User: The target is the toxin CcdB from Alphaproteobacteria.

Target sequence: MAVFSVHRIRQTAQRVVVLQYPGLDTGPALMVAPLYPAEAKLELEVVTPRVEIGGEAFLVATHLMAAVHRGDLGAAETSLAAYEYPIAKAINRLFFGI

Starting minibinder: MEVEISVELIGEFIVGTVSAEDERSGIPIFIHLPLPRRPELDERGRRNLRALLERAARTFAEEVEEYHRRHS

Predicted complex (target, then binder):
């Protein structure tokens, strides 16, 4: 799985983005953040960057980052690699106050 | 807001969790980080992971305060 790839959780259909370097061996676990429609009343200033998927706006909820089992992810649907800068900014703000 | 942080040594992992919710908006923070453990560094690892999660909680609180300013 590539970093910034977007998948759905099989059981819930919840979209998530992979935020883990693929060369890191964490066994079956994989760090992800959920994506919520931008209309959800969850938009914070820096830690929930906006991205566009298929013409719709979503929020990357880095404050809800968690590990999931690799087997719980469906096929990759797209990539958010184009949003690397705002996603990295969110992570740096959240964890390092930058 | 009430912030809960735990850092536990579980098998080959040092596992940190932070959880809180802004009661006014209902917006939550929940972060679960299972990181590789280095037993010779357990004391430092616990301290560093707790500090990391404490900073995340502080940043979340600041972001929520800005949210309230924009939506008041």
């Amino acid at each position: 799985m590539a970093v910034f790839s977007v998948h759905r959780i099989r059981q819930t259909a919840q979209r998530v983005v992979v935020l883990q370097y693929p060369g890191l061996d964490t066994g079956p676990a994989l760090m992800v953040a959920p994506l919520y429609p931008a209309e959800a009343k969850l938009e914070l200033e820096v830690v929930t960057p906006r991205v566009e998927i298929g013409g719709e706006a979503f929020l990357v909820a880095t404050h809800l980052m968690a590990a999931v089992h690799r087997g719980d992810l469906g096929a990759a649907e797209t990539s958010l690699a184009a949003y690397e800068y705002p996603i990295a900014k969110a992570i740096n703000r959240l964890f390092f106050g930058i | 807001m009430e912030v809960e942080i735990s850092v536990e040594l579980i098998g080959e992992f040092i596992v940190g969790t932070v959880s809180a919710e802004d009661e006014r908006s209902g917006i939550p923070i929940f972060i679960h980080l299972p990181l590789p453990r280095r037993p010779e560094l357990d004391e430092r690892g616990r301290r560093n992971l707790r500090a990391l999660l404490e900073r995340a909680a502080r940043t979340f609180a600041e972001e929520v305060e800005e949210y309230h300013r924009r939506h008041s």

Expert: All structures and binding effects discussed here are inferred by computation, not observed in experiments.

User: What happens with V64→L and R70→G in the binder's helix?

Expert: The pair is predicted to destabilize the complex greatly. Originally, V64 grazes target L44, and R70 brushes target E43, L44 and E45. Glycine removes a positive charge near those glutamates and may loosen the helix, but the candidate has no reliable bound structure, and neither replacement can be singled out. The starting design remains the parent sequence.

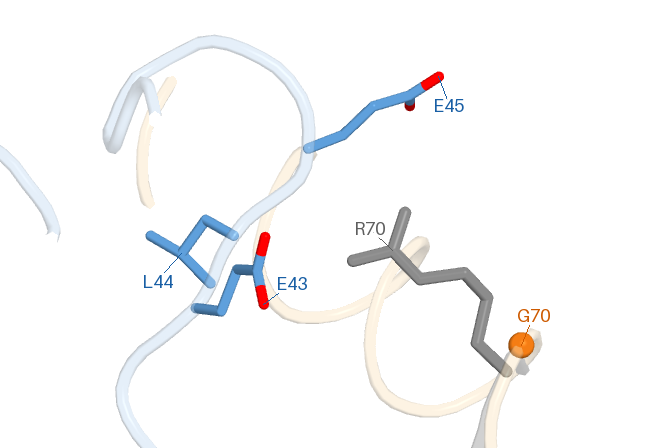
R70→G near target E43, L44 and E45, overlaid on the parent's pose, with the old side chain gray, the new one orange and target residues blue. Here and below, any dashes link polar atoms that lie close in one sampled model; the description keeps to bonds found in a majority of the models.

User: What about I29→L, in the binder's third strand?

Expert: This is predicted to stabilize the complex, and it enters the parent sequence. Both side chains rest against target H63. Elsewhere, binder Y67 gains contact with target L44, while binder E63 stops packing against target E45. Leucine branches farther from the backbone and may fit better, though the contacts do not establish why.

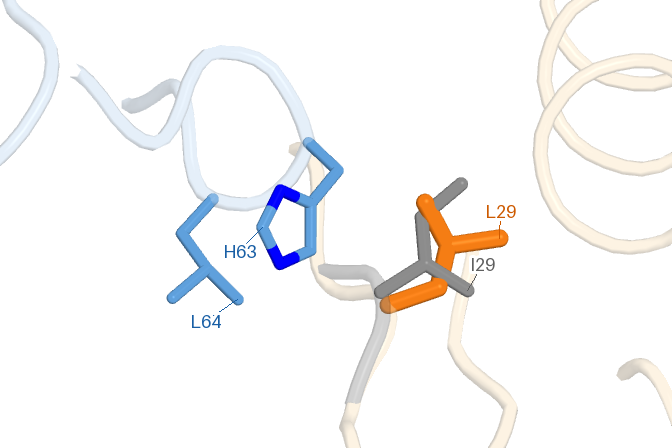
I29→L beside target H63 and L64.

User: And R55→Y with A56→S, in the helix?

Expert: Together they are predicted to destabilize the complex severely, so both are dropped. In the parent sequence, R55 lies against target F95 and F96, and A56 against target L94 and F95. A rigid ring or a polar hydroxyl might fit this hydrophobic patch poorly, but no dependable binding mode emerges to show which matters.

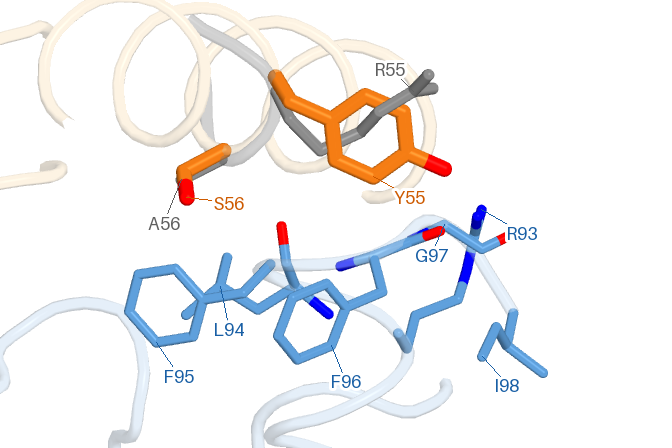
R55→Y and A56→S overlaid on the parent's pose, near target L94, F95 and F96.

User: How does T59→W, a turn along the helix, fare?

Expert: A large destabilization of the complex is predicted, and the parent sequence keeps threonine. T59 nestles against target R93 and L94 and hydrogen-bonds to their backbone. The candidate cannot be placed with confidence. Tryptophan is probably too bulky for a site that suits a small hydrogen-bonding side chain.

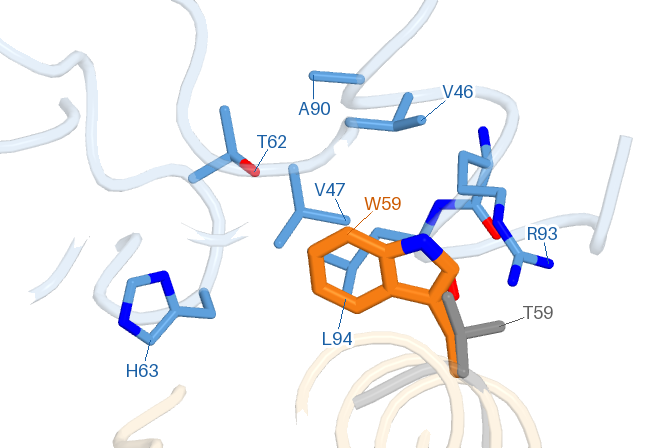
T59→W overlaid on the parent's pose, near target H63, R93 and L94.

User: What do P28→G in the strand and L52→P in the helix do?

Expert: They are predicted to destabilize the complex sharply, and neither is kept. Binder P28 touches target L64 and hydrogen-bonds through its backbone to target H63, while binder L52 covers target F95 and F96. Glycine adds flexibility and proline disrupts helices, so either could explain why the modelled arrangement becomes uncertain.

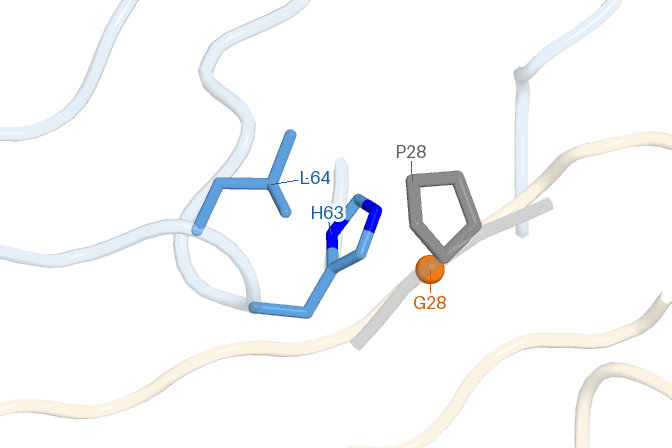
P28→G overlaid on the parent's pose, beside target H63 and L64.

User: What about L33→Y, farther along the strand?

Expert: It is predicted to destabilize the complex greatly, so leucine stays. L33 makes a hydrophobic contact with target M31, whereas the tyrosine candidate has no trustworthy bound structure. Its longer ring and hydroxyl may be hard to accommodate against this nonpolar surface.

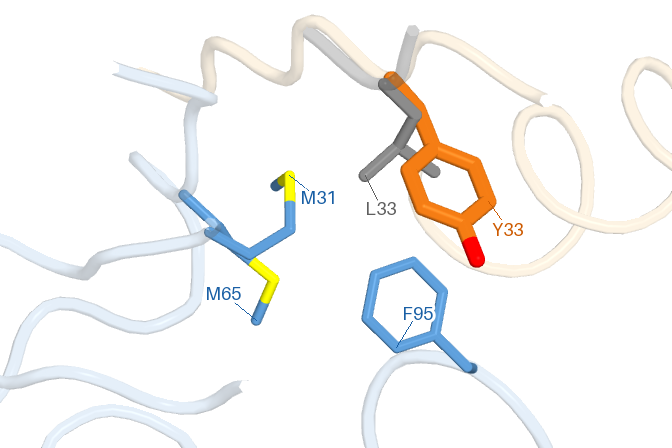
L33→Y overlaid on the parent's pose, near target M31, M65 and F95.

User: And H68→N, late in the helix?

Expert: This candidate is predicted to stabilize the complex and becomes the parent sequence. Neither histidine nor asparagine touches the target consistently here, so the contacts do not explain the gain.

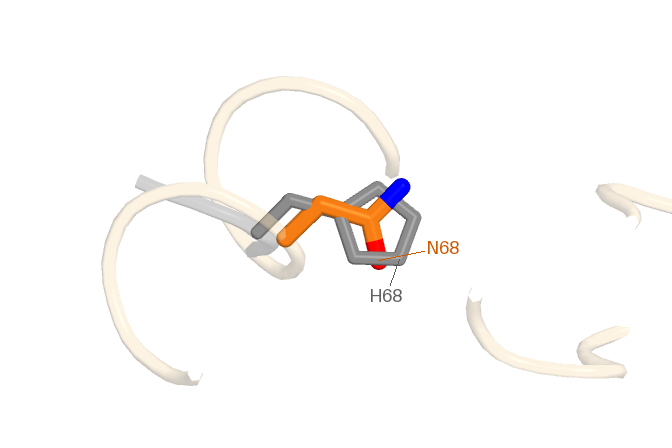
H68→N, with no target residue close enough to be drawn.

User: What does F30→N do in the strand?

Expert: Stabilization of the complex is predicted, and the replacement is carried forward. F30 forms a backbone-to-backbone hydrogen bond with target H63. N30 keeps it and also bonds to the backbone of target M65. Since these are main-chain interactions, the smaller side chain may help indirectly, letting the strand settle against the target.

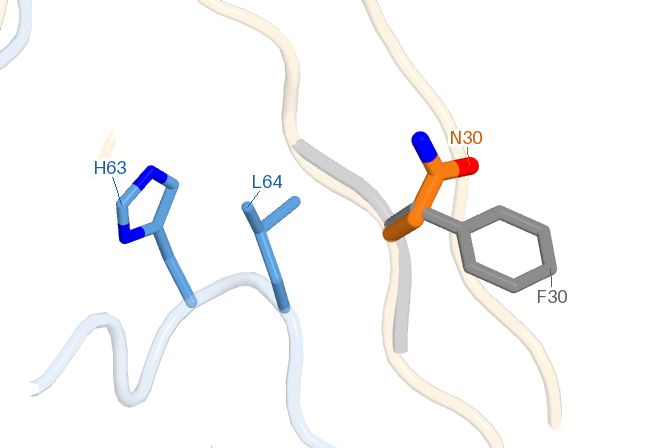
F30→N beside target H63 and L64.

User: How about F60→I, in the helix?

Expert: The complex is predicted to be about as stable as before, so the parent sequence retains F60. Phenylalanine contacts target L44 and H63, while isoleucine keeps H63 and trades L44 for L94. Binder N30 loses its bond to target M65, but binder E66 no longer sits near the like-charged target E45. These changes may roughly cancel.

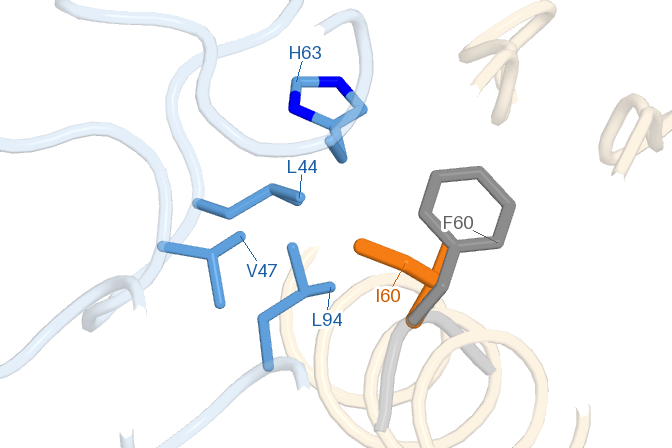
F60→I among target L44, V47, H63 and L94.

User: What happens with L29→E in the strand?

Expert: Glutamate is predicted to destabilize the complex severely and is not adopted. L29 leans on target H63, but with E29 no convincing bound arrangement appears. Isoleucine and leucine both offer a substantial nonpolar surface here, and partly burying a charge instead is probably costly.

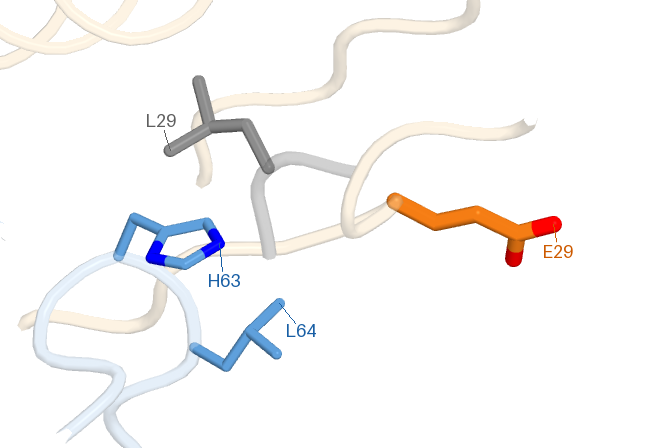
L29→E overlaid on the parent's pose, beside target H63 and L64.

User: And P28→Y in the strand with E63→W in the helix?

Expert: This combination is predicted to destabilize the complex greatly, leaving the parent sequence unchanged. Binder E63 lies along the target loop from L44 to V47, hydrogen-bonds to the backbone of E45, V46 and V47, and forms a salt bridge with target R93. Tryptophan cannot reproduce that network. However, the proline beside target H63 and L64 changes too, and the candidate's placement is uncertain, so the individual effects are unknown.

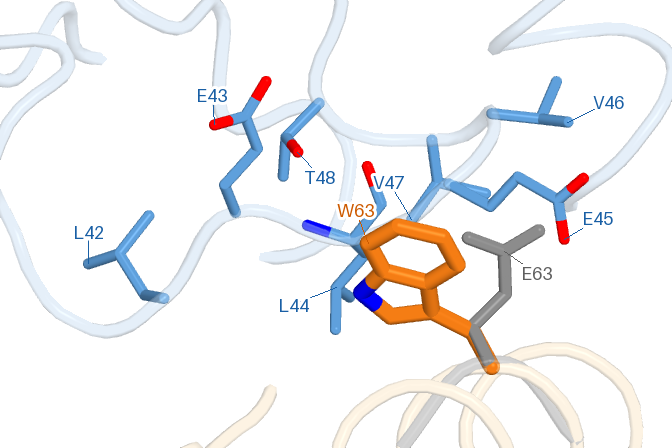
E63→W overlaid on the parent's pose, near target L44, E45, V46 and V47.

User: What about L29→A in the strand?

Expert: The prediction is a strongly destabilized complex, so L29 stays. Alanine still touches target H63, but binder P28 loses contact with target L64, and binder N30 loses its bond to target M65. Binder V64 gains contact with target L44, while binder E63 comes near the like-charged target E45. Taken with the isoleucine and glutamate results, this suggests that position 29 needs hydrophobic bulk to support the strand.

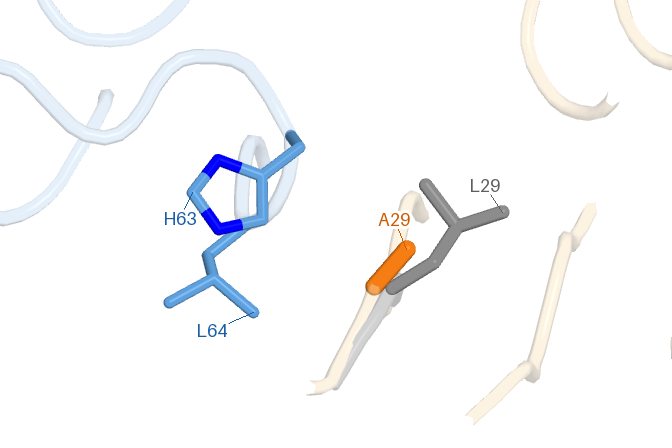
L29→A beside target H63 and L64.

User: How does Y67→F fare in the helix?

Expert: It is predicted to leave the stability of the complex essentially unchanged, and it is not taken up. Both rings lie against target K41 and L44. Phenylalanine gives up tyrosine's hydrogen bond to the K41 backbone, and binder I27 loses contact with target L42. The hydroxyl therefore seems dispensable.

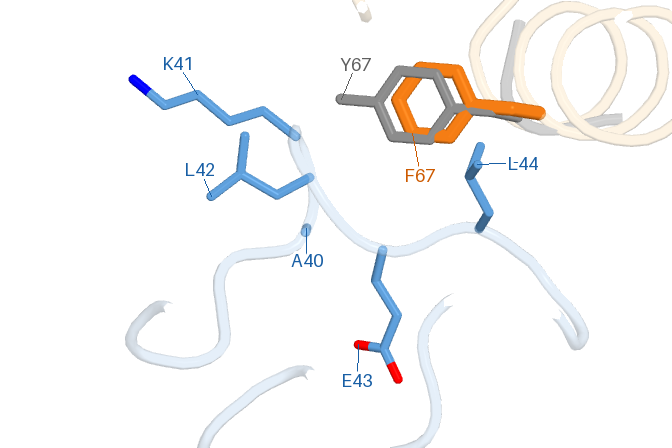
Y67→F near target K41 and L44.

User: What do H32→K in the strand and V64→M in the helix do?

Expert: A marked destabilization of the complex is predicted, and both are discarded. K32 keeps histidine's backbone hydrogen bond with target M65 but loses its contact with target A66. M64 presses against target L44, which valine only grazes. Meanwhile, binder P28 loses its links to target H63 and L64, and binder N30 its bond to target M65. Looser strand pairing may be the cause, though neither replacement is tested alone.

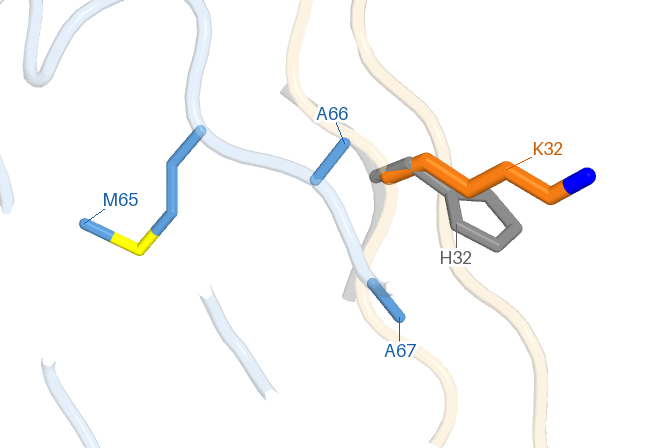
H32→K beside target M65, A66 and A67.

User: And I27→L, in the strand?

Expert: This is predicted to destabilize the complex, so the parent sequence keeps isoleucine. Both residues touch target L42, and the contacts do not account for the difference. Isoleucine's general preference for strands might contribute, but the same swap at position 29 goes the other way, so local fit probably matters more.

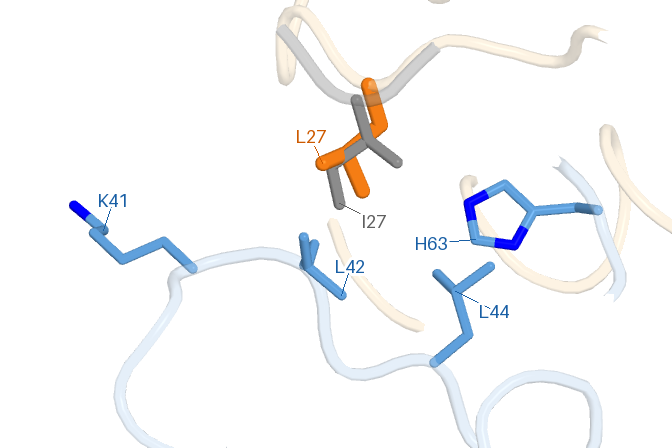
I27→L near target L42, L44 and H63.

User: What about N48→M with Y67→L, both in the helix?

Expert: The two are predicted to stabilize the complex, and both join the parent sequence. Position 48 has no consistent target contact before or after. L67 keeps tyrosine's contacts with target K41 and L44 without its hydrogen bond, in line with the phenylalanine result. Binder P28 loses its hydrogen bond to target H63, and binder E63 comes near target E45, so the contacts offer no clear reason for the gain. Methionine may favor the helix, or leucine may fit better, but neither can be credited separately.

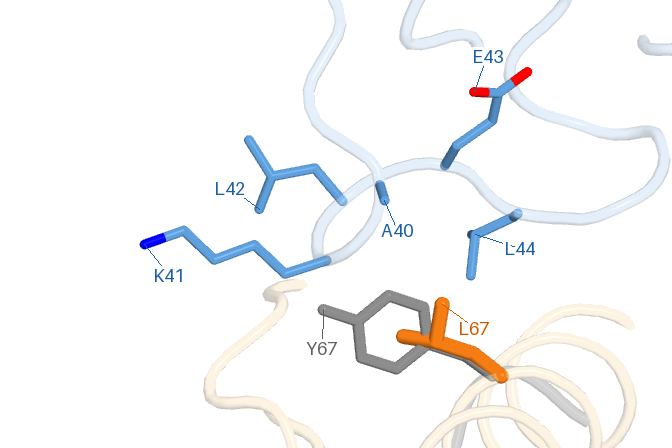
Y67→L near target K41 and L44.

User: Which design comes out best overall?

Expert: The one carrying I29→L, F30→N, N48→M, Y67→L and H68→N. It is predicted to stabilize the complex greatly relative to the start, and its interface is modelled with confidence.

Final sequence: MEVEISVELIGEFIVGTVSAEDERSGIPLNIHLPLPRRPELDERGRRMLRALLERAARTFAEEVEELNRRHS

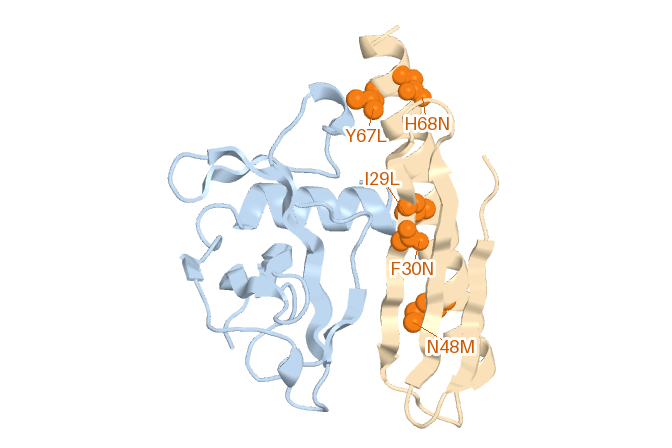
The final complex, with the target pale blue, the binder pale orange and side chains that differ from the start as orange spheres.

User: What does this target want from a binder?

Expert: The predictions favor a strand and a helix working together. The strand pairs with the backbone of target H63 and M65 through binder positions 30 and 32, with asparagine preferred over phenylalanine at 30. Around them, the favored residues are hydrophobic: isoleucine at 27 against target L42, leucine at 29 against H63, isoleucine at 31 against H63, L94 and F95, and leucine at 33 against M31 and F95.

In the helix, binder L52, R55 and A56 cover the patch formed by target L94, F95 and F96, and a small threonine at 59 bonds to the backbone of target R93. Binder E63 links the target's E45 to V47 backbone with R93, although its contribution is never isolated. Position 60 accepts phenylalanine or isoleucine, and position 67 appears to need nonpolar contact with target K41 and L44 rather than a hydroxyl.

The predictions disfavor alanine or glutamate at 29, leucine at 27, tyrosine at 33 and tryptophan at 59. With less certainty, since the evidence comes from paired replacements, they also discourage proline or glycine in the helix, larger residues at 64, and disturbing P28, H32, R55, A56 or E63.